Mutations in a nanobody modelled against a surface-adhesin protein E-like domain

The target was a surface-adhesin protein E-like domain-containing protein from unclassified Betaproteobacteria. Its sequence, possibly a single domain of the protein, was: MRKAVLMMLLAVASSSAAADWLWVGVRESTTTYFDFSTISRADNMAKLWKLIDYETSPAQNFTKPYKSHKERAEFDCEKRKMRHVALIFYSNNMGEGEAVFTENIPGAWTFHPAGSIDNFLLKIACGKE

The site combined a largely hydrophobic stretch of strand with a neighbouring helix. The binder, a 121-residue nanobody (VHH), started as: QVQLQESGGGLVQAGGSLRLSCAASGRTFRRGISGWFRQAPGTEREFVAAIFVEAGVKYYADSVKGRFTISIDKAKNTVYLQMNSLKPEDTAVYYCAAWIREGSDGSYLYWGQGTQVTVSS

The two are predicted to dock like this:
């Protein structure tokens, strides 16, 4: 069967490089994904990669267009706050194409109260209650 | 404009089982995150279980792992919580929550009104 051969080839390609992006929300023509397989934990901190995918490329003041970016998210599991510690902007959707801009300056901490979706996602990343 | 309706709560003896249902109206559970939270008197609302609807990935609080199972019936637009081996500590109001896409503009968090679960020893 030709389809069985194609499925084997697709499975091999998919399993060797694909991130495990899980959909977590939409806001203002952007879609956010988390890759919980990239969780690392130390002390009271957790980190993972998240991806922001743009329906419409942000066009203002650009010499290098981008259609997605990844954030290295850091969570303070005790204080219920999050920040990014790295940003990488990509020319294509879903973190594909060339990295057109990289920033390794941590952002400000943002507090997330109990009952919010962000605090729920923090609890998963932190592996606790 | 989504409404969540919980059902299946009640009084049960320790060691017993209950199945909670959460039916959504207005929108489907095609993509999003749905789950259950609970609140006992004098406590904060705590996470119980969640499902990432599209991927089918599930997460549980440590206190219920192995005893509770979350599932979804997308055709009925309903999320379930099967609660087995119930303990008095499981006594609480159980709330359904859904983080659902509304059109192209955003995702919104919806809560049901809650259903009481009481586990007697």
């Amino acid at each position: 069967m030709r389809k069985a051969v194609l499925m084997m080839l697709l499975a091999v390609a998919s399993s060797s490089a694909a991130a495990d992006w899980l959909w977590v929300g939409v806001r203002e023509s952007t879609t956010t994904y988390f890759d919980f397989s990239t969780i690392s934990r130390a002390d009271n901190m957790a980190k993972l990669w998240k991806l922001i995918d743009y329906e419409t490329s942000p066009a203002q003041n650009f010499t290098k267009p981008y259609k997605s970016h990844k954030e290295r998210a850091e969570f303070d599991c005790e204080k219920r706050k999050m920040r990014h510690v790295a940003l990488i902007f990509y020319s294509n959707n879903m973190g594909e194409g060339e990295a057109v801009f990289t920033e390794n300056i941590p952002g400000a901490w943002t507090f997330h109260p109990a009952g919010s979706i962000d605090n729920f996602l923090l609890k998963i990343a932190c592996g606790k209650e | 404009q989504v409404q969540l309706q919980e059902s299946g709560g009640g009084l049960v003896q320790a060691g017993g089982s209950l199945r909670l249902s959460c039916a959504a109206s207005g929108r489907t559970f095609r993509r999003g995150i749905s789950g259950w939270f609970r609140q006992a008197p004098g406590t904060e609302r705590e996470f119980v279980a969640a499902i990432f609807v599209e991927a089918g990935v599930k997460y549980y609080a440590d206190s219920v792992k192995g005893r509770f199972t979350i599932s979804i019936d997308k055709a009925k637009n309903t999320v379930y919580l099967q609660m087995n081996s119930l303990k008095p500590e499981d006594t609480a109001v159980y709330y359904c929550a859904a983080w659902i896409r509304e059109g192209s503009d955003g995702s919104y968090l919806y809560w049901g009104q809650g259903t009481q679960v009481t586990v007697s020893s």

Residues are numbered sequentially along each chain, not by an antibody scheme. All structures and binding outcomes described here were computed, not measured.

In the starting model, the binder's CDR3 loop followed target residues Trp23 to Glu28, hydrogen bonding to their backbone. CDR1 rested on target Trp23, Val24 and Phe120, while CDR2 reached target Leu22, Val24, Phe36, Phe120 and Ile124. The binder's framework residues Phe37 and Phe47 also met Phe120, on the target helix. Each design was made from, and compared with, the best one so far, termed the reference.

For the R31N/R101H/S107E variant, predicted binding deteriorated. Binder Arg31 and Arg101 had both lain against target Trp23, and binder Ser107 had hydrogen bonded to the backbone of target Val26. The variant had no reliable pose. Shorter side chains may have covered the tryptophan poorly, but no single mutation could be blamed.

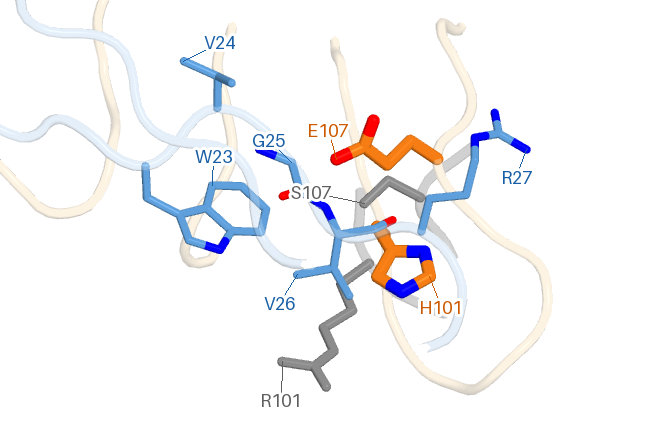
S107E and R101H beside target Trp23 to Arg27, with old side chains in gray, new ones in orange and target residues in blue. Throughout, dashed lines are the polar contacts of just the one model drawn; the description keeps to bonds found in a majority of the models.

Following D105N, predicted affinity decreased. Binder Asp105 had formed a main-chain hydrogen bond with target Glu28, and the variant could not be placed with confidence. Asparagine could in principle make the same bond, so that contact did not explain the loss.

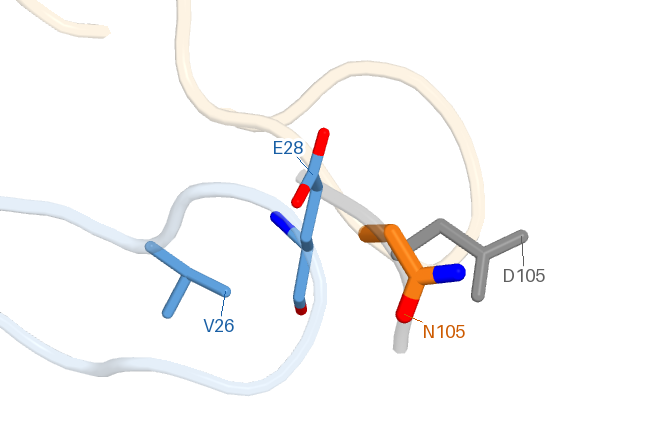
D105N with target Val26 and Glu28.

The prediction for G106P placed it below the reference. Binder Gly106, in CDR3, had only grazed target Val26, yet the variant lacked a well-defined binding mode. Proline restricts the backbone and may have distorted the loop between its hydrogen-bonded neighbours.

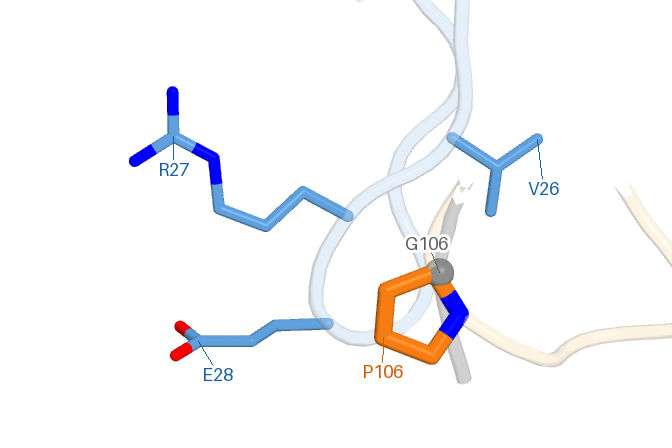
G106P laid onto the reference pose, near target Val26, Arg27 and Glu28.

After G32V/Y59H/L109F, the modelled interface was much less stable. Binder Gly32 had brushed target Trp23, while binder Tyr59 and Leu109 had rested on target Ile124 and Gly115, respectively. No dependable complex emerged. Crowding by the two larger residues and poorer packing by histidine were both possible causes.

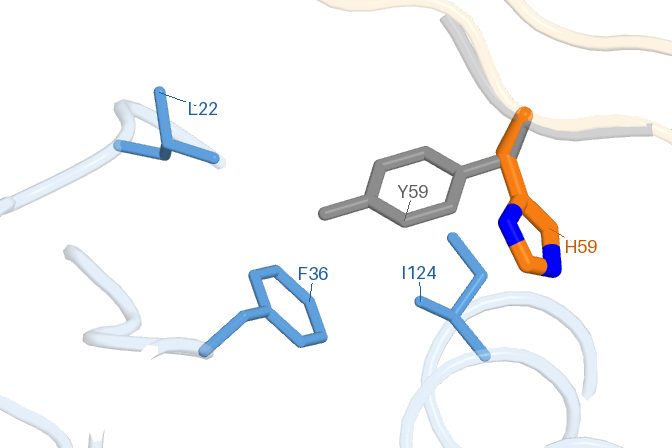
Y59H laid onto the reference pose, near target Leu22, Phe36 and Ile124.

What Y59W did, in essence, was reduce predicted binding. The CDR2 tyrosine had leaned on target Ile124, and with tryptophan the binder's placement became uncertain. Aromatic character alone was apparently insufficient, perhaps because the larger ring fitted poorly beside the helix.

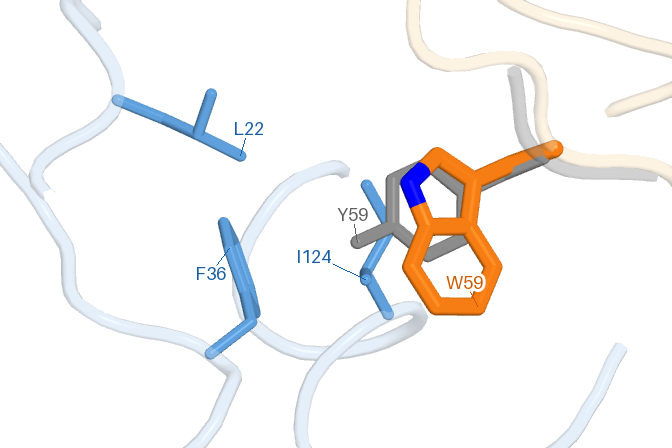
Y59W superimposed on the reference pose, with target Leu22, Phe36 and Ile124.

Due to W99R/D105K/G106H, the computed interaction was undermined. Binder Trp99 had hydrogen bonded to the backbone of target Val24 and packed against target Ile117, while the other two positions lay by target Glu28 and Val26. No trustworthy pose remained. Arginine may have suited the nonpolar patch badly, although its effect was not isolated.

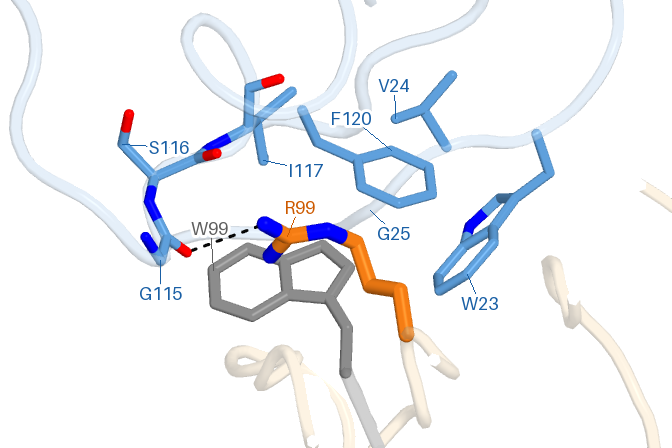
W99R among target Trp23 to Gly25, Gly115 to Ile117, and Phe120.

For the I33N/D105P/S107H variant, binding was predicted to deteriorate. Binder Ile33, in CDR1, had contacted target Val24 and Phe120, and binder Asp105 and Ser107 had held the target backbone. The new contacts could not be established. A polar residue at a hydrophobic spot, a stiffer loop or a bulkier replacement for serine could each have contributed.

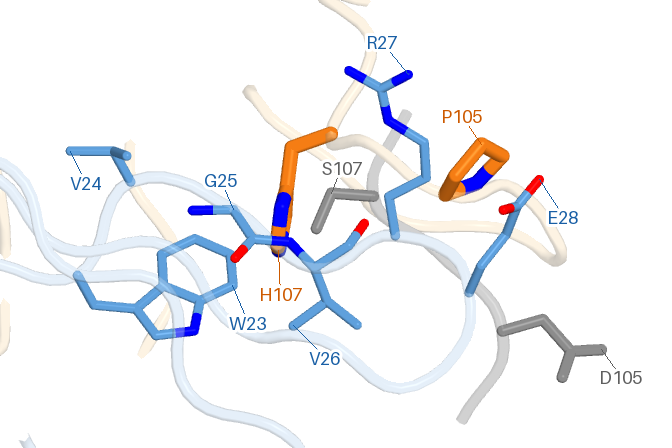
S107H and D105P laid onto the reference pose, along target Trp23 to Glu28.

Following S34M, predicted affinity increased, and this design became the reference. Neither serine nor methionine at this CDR1 position touched the target consistently. Elsewhere, binder Ala61 gained packing and Ser63 a hydrogen bond with target Glu129, although binder Glu46 also came near that like charge. The benefit was presumably indirect, perhaps through packing within the nanobody.

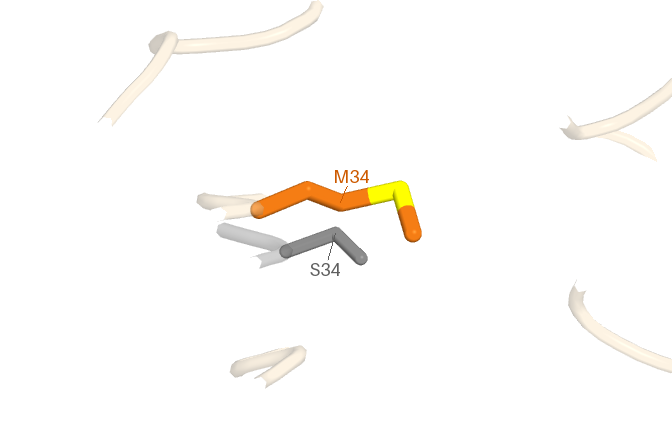
S34M, with no target residue close enough to be drawn.

The prediction for G32M/A55I/W99Y placed it far below the reference. Binder Gly32 and Ala55 had made only glancing contact with target Trp23 and Leu22, respectively. Binder Trp99 had covered target Trp23 to Gly25 and Ile117, besides making its hydrogen bond. The variant had no settled pose. Both designs that enlarged binder Gly32 had thus fared very poorly, suggesting limited room there, although neither changed it alone.

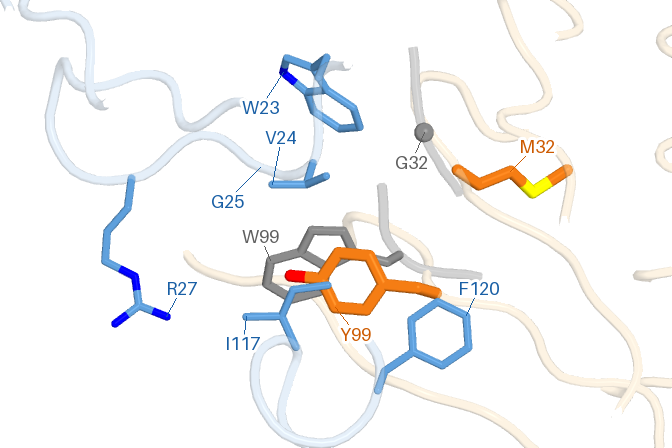
W99Y and G32M with target Trp23 to Gly25, Arg27, Ile117 and Phe120.

After R101E, the modelled interface was plausibly more stable, and the mutation was kept alongside S34M. Binder Glu101 packed against target Trp23 and Val26 as arginine had, so this contact did not require a positive charge. Binder Ser104 gained a main-chain hydrogen bond with target Ser29, and binder Ser107 gained contact with target Trp23. Glutamate may have let CDR3 settle more closely along the strand.

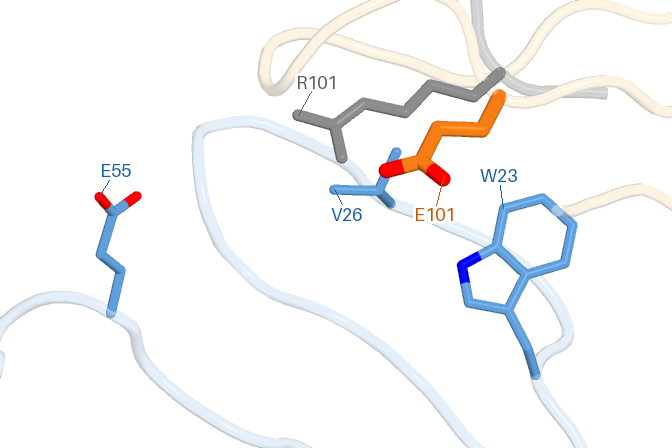
R101E with target Trp23, Val26 and Glu55.

S104R essentially left predicted binding as it was, and was not retained. The main-chain bond from binder Ser104 to target Ser29 disappeared, and arginine found no lasting partner. That bond therefore seemed to contribute little.

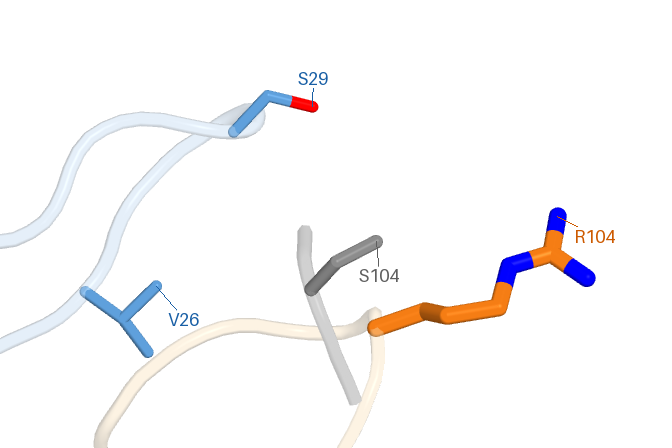
S104R near target Val26 and Ser29.

Due to E101G, the computed interaction was severely undermined. Where glutamate had packed against target Trp23 and Val26, glycine only skimmed the strand. Binder Trp99 lost target Trp23, binder Ala50 lost target Phe120, and the bond to target Ser29 vanished; a new contact between binder Phe37 and target Lys123 did not compensate. Position 101 appeared to need a side chain able to cover the strand, and glycine may also have loosened the loop.

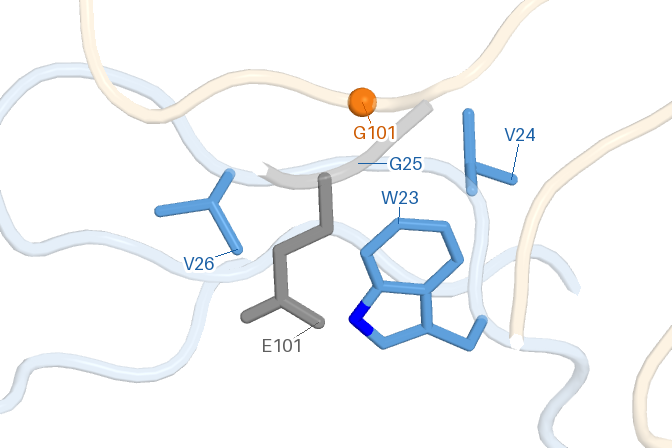
E101G beside target Trp23 to Val26.

For the I33M variant, predicted binding deteriorated sharply. Binder Ile33 had bridged strand and helix through target Trp23, Val24 and Phe120, whereas methionine yielded no credible pose. Since both residues are hydrophobic, the compact, branched shape of isoleucine probably mattered.

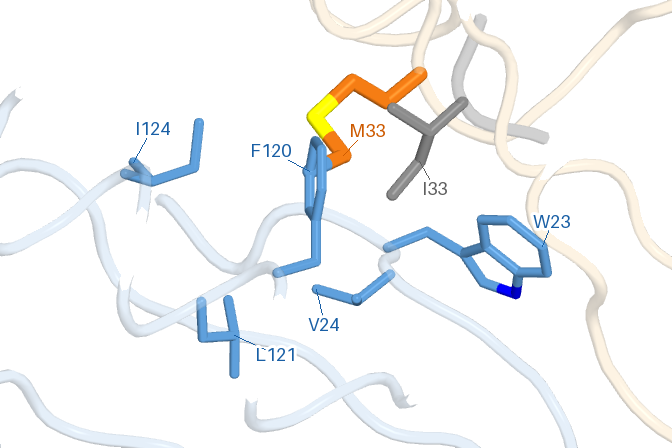
I33M among target Trp23, Val24, Phe120, Leu121 and Ile124.

Following S104G, predicted affinity was maintained, and the reference stayed the same. Glycine lost the main-chain bond to target Ser29 and made only slight contact with target Val26. With both a large and a minimal residue tolerated, this binder position appeared peripheral.

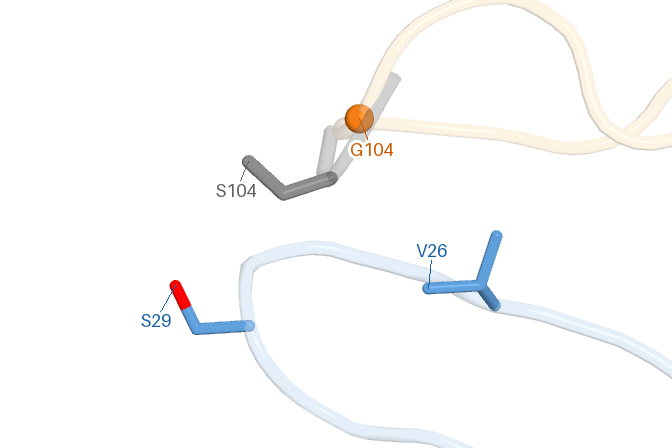
S104G near target Val26 and Ser29.

The prediction for A55K/W99L/Y108S placed it above the reference, and all three mutations were carried forward. Binder Ala55 had scarcely reached target Leu22, whereas lysine packed against it and hydrogen bonded to the backbone of target Trp21. Binder Leu99 gave up the tryptophan's contacts with target Val24 and Gly25, including the hydrogen bond, but kept target Trp23 and Ile117 and added Phe120. Binder position 108 made no stable contact before or after.

The framework contacts also shifted along the helix. Binder Phe37 packed against target Lys123, binder Glu44 formed a salt bridge with the same lysine, and binder Phe47 reached target Gly127. Meanwhile, binder Ala50, Tyr59 and Ser107 lost contact with target Phe120, Ile124 and Trp23, respectively. A new CDR2 anchor and a smaller residue at position 99 may have reseated the binder, but their contributions could not be separated.

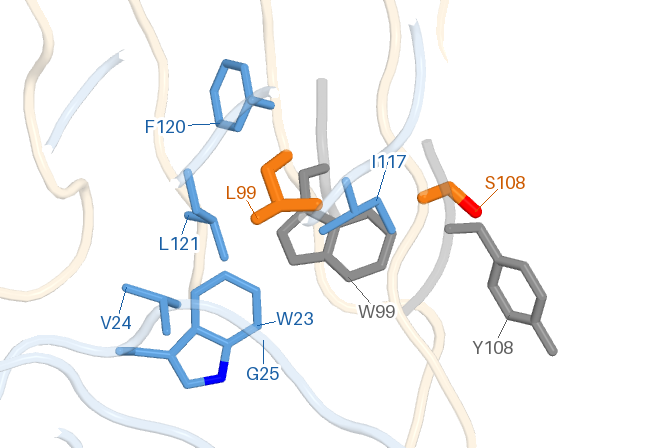
W99L and Y108S with target Trp23 to Gly25, Ile117, Phe120 and Leu121.

After G106T, the modelled interface was plausibly as stable as before, and the mutation was not kept. Threonine, like glycine, merely brushed target Val26. Glycine was therefore not essential here, which suggested that the earlier loss with proline reflected its particular backbone constraints.

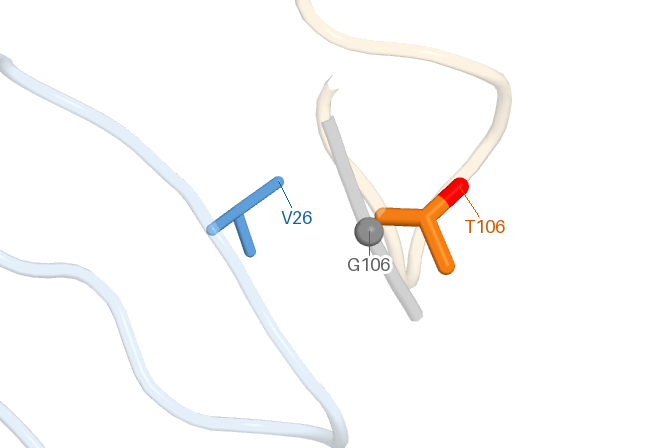
G106T beside target Val26.

The net effect of I33F was to reduce predicted binding. Phenylalanine kept target Val24 and Phe120 and reached target Leu121 and Ile124, but no longer contacted target Trp23. Binder Phe47 also lost target Gly127, and binder Leu109 lost target Ile117. The ring may have wedged against the helix at the expense of surrounding contacts, again pointing to a preference for the shape of isoleucine.

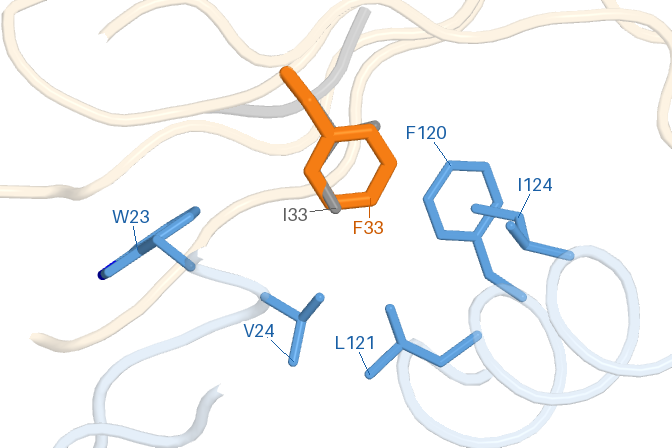
I33F among target Trp23, Val24, Phe120, Leu121 and Ile124.

Due to S107I, the computed interaction was weakened. Isoleucine packed against target Trp23, Gly25, Val26 and Ile117, but lacked the serine's hydrogen bonds to the target Val26 backbone. Binder Asp105 gained bonds to the backbone of target Glu28 and Ser29, while binder Leu99 lost target Trp23 and binder Glu101 lost target Val26. Added hydrophobic contact apparently could not replace close, hydrogen-bonded pairing with the strand.

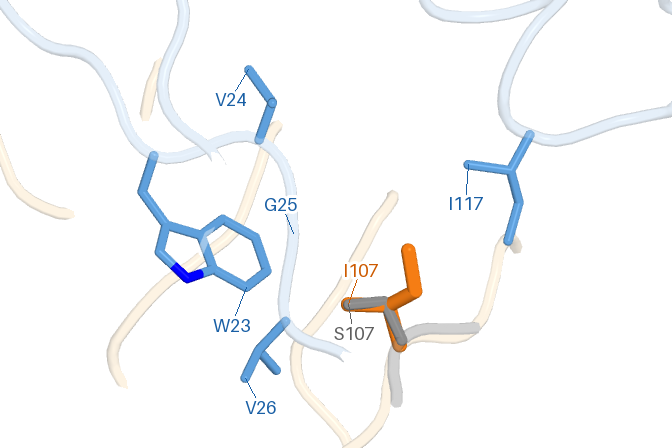
S107I with target Trp23 to Val26 and Ile117.

The best design overall was S34M/A55K/W99L/R101E/Y108S, which had a confidently modelled interface and was predicted to bind far better than the starting nanobody. Its sequence was: QVQLQESGGGLVQAGGSLRLSCAASGRTFRRGIMGWFRQAPGTEREFVAAIFVEKGVKYYADSVKGRFTISIDKAKNTVYLQMNSLKPEDTAVYYCAALIEEGSDGSSLYWGQGTQVTVSS

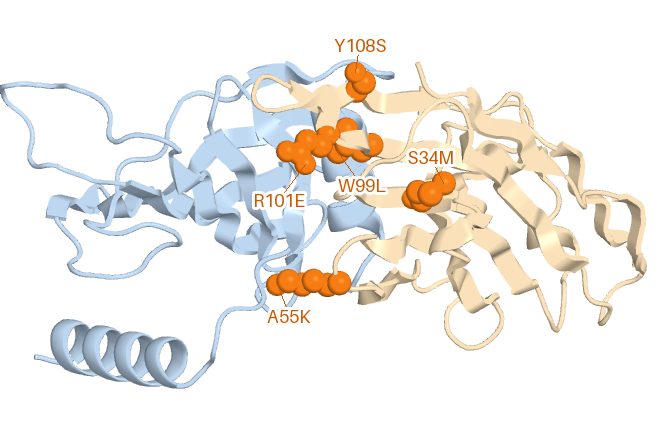
The final complex, with the target in pale blue, the binder in pale orange and side chains that differ from the start as orange spheres.

Overall, the predictions favored a binder that paired with the target strand while covering the adjacent hydrophobic helix face. Along the strand, they favored a small hydrogen-bonding serine at binder position 107, aspartate at 105, and a side chain at 101 long enough to lie on target Trp23 and Val26, with glutamate preferred to arginine. Between strand and helix, isoleucine at binder position 33 outperformed both methionine and phenylalanine, and in CDR2 tyrosine at 59 outperformed tryptophan. Binder Met34 helped without steady target contact, whereas Lys55, Leu99 and Ser108 were supported only as a set.

In the final model, binder Ile33, Phe37, Ala97, Leu99, Leu109 and Trp111 surrounded target Phe120 with nonpolar side chains, and binder Glu44 formed salt bridges with target Arg80 and Lys123, although the framework positions were never varied. Binder position 104 tolerated both replacements, and 106 accepted threonine. The predictions disfavored removing the side chain at binder position 101, proline at 106, bulk at 107, any tested replacement of Ile33 and, less certainly, enlargement of Gly32.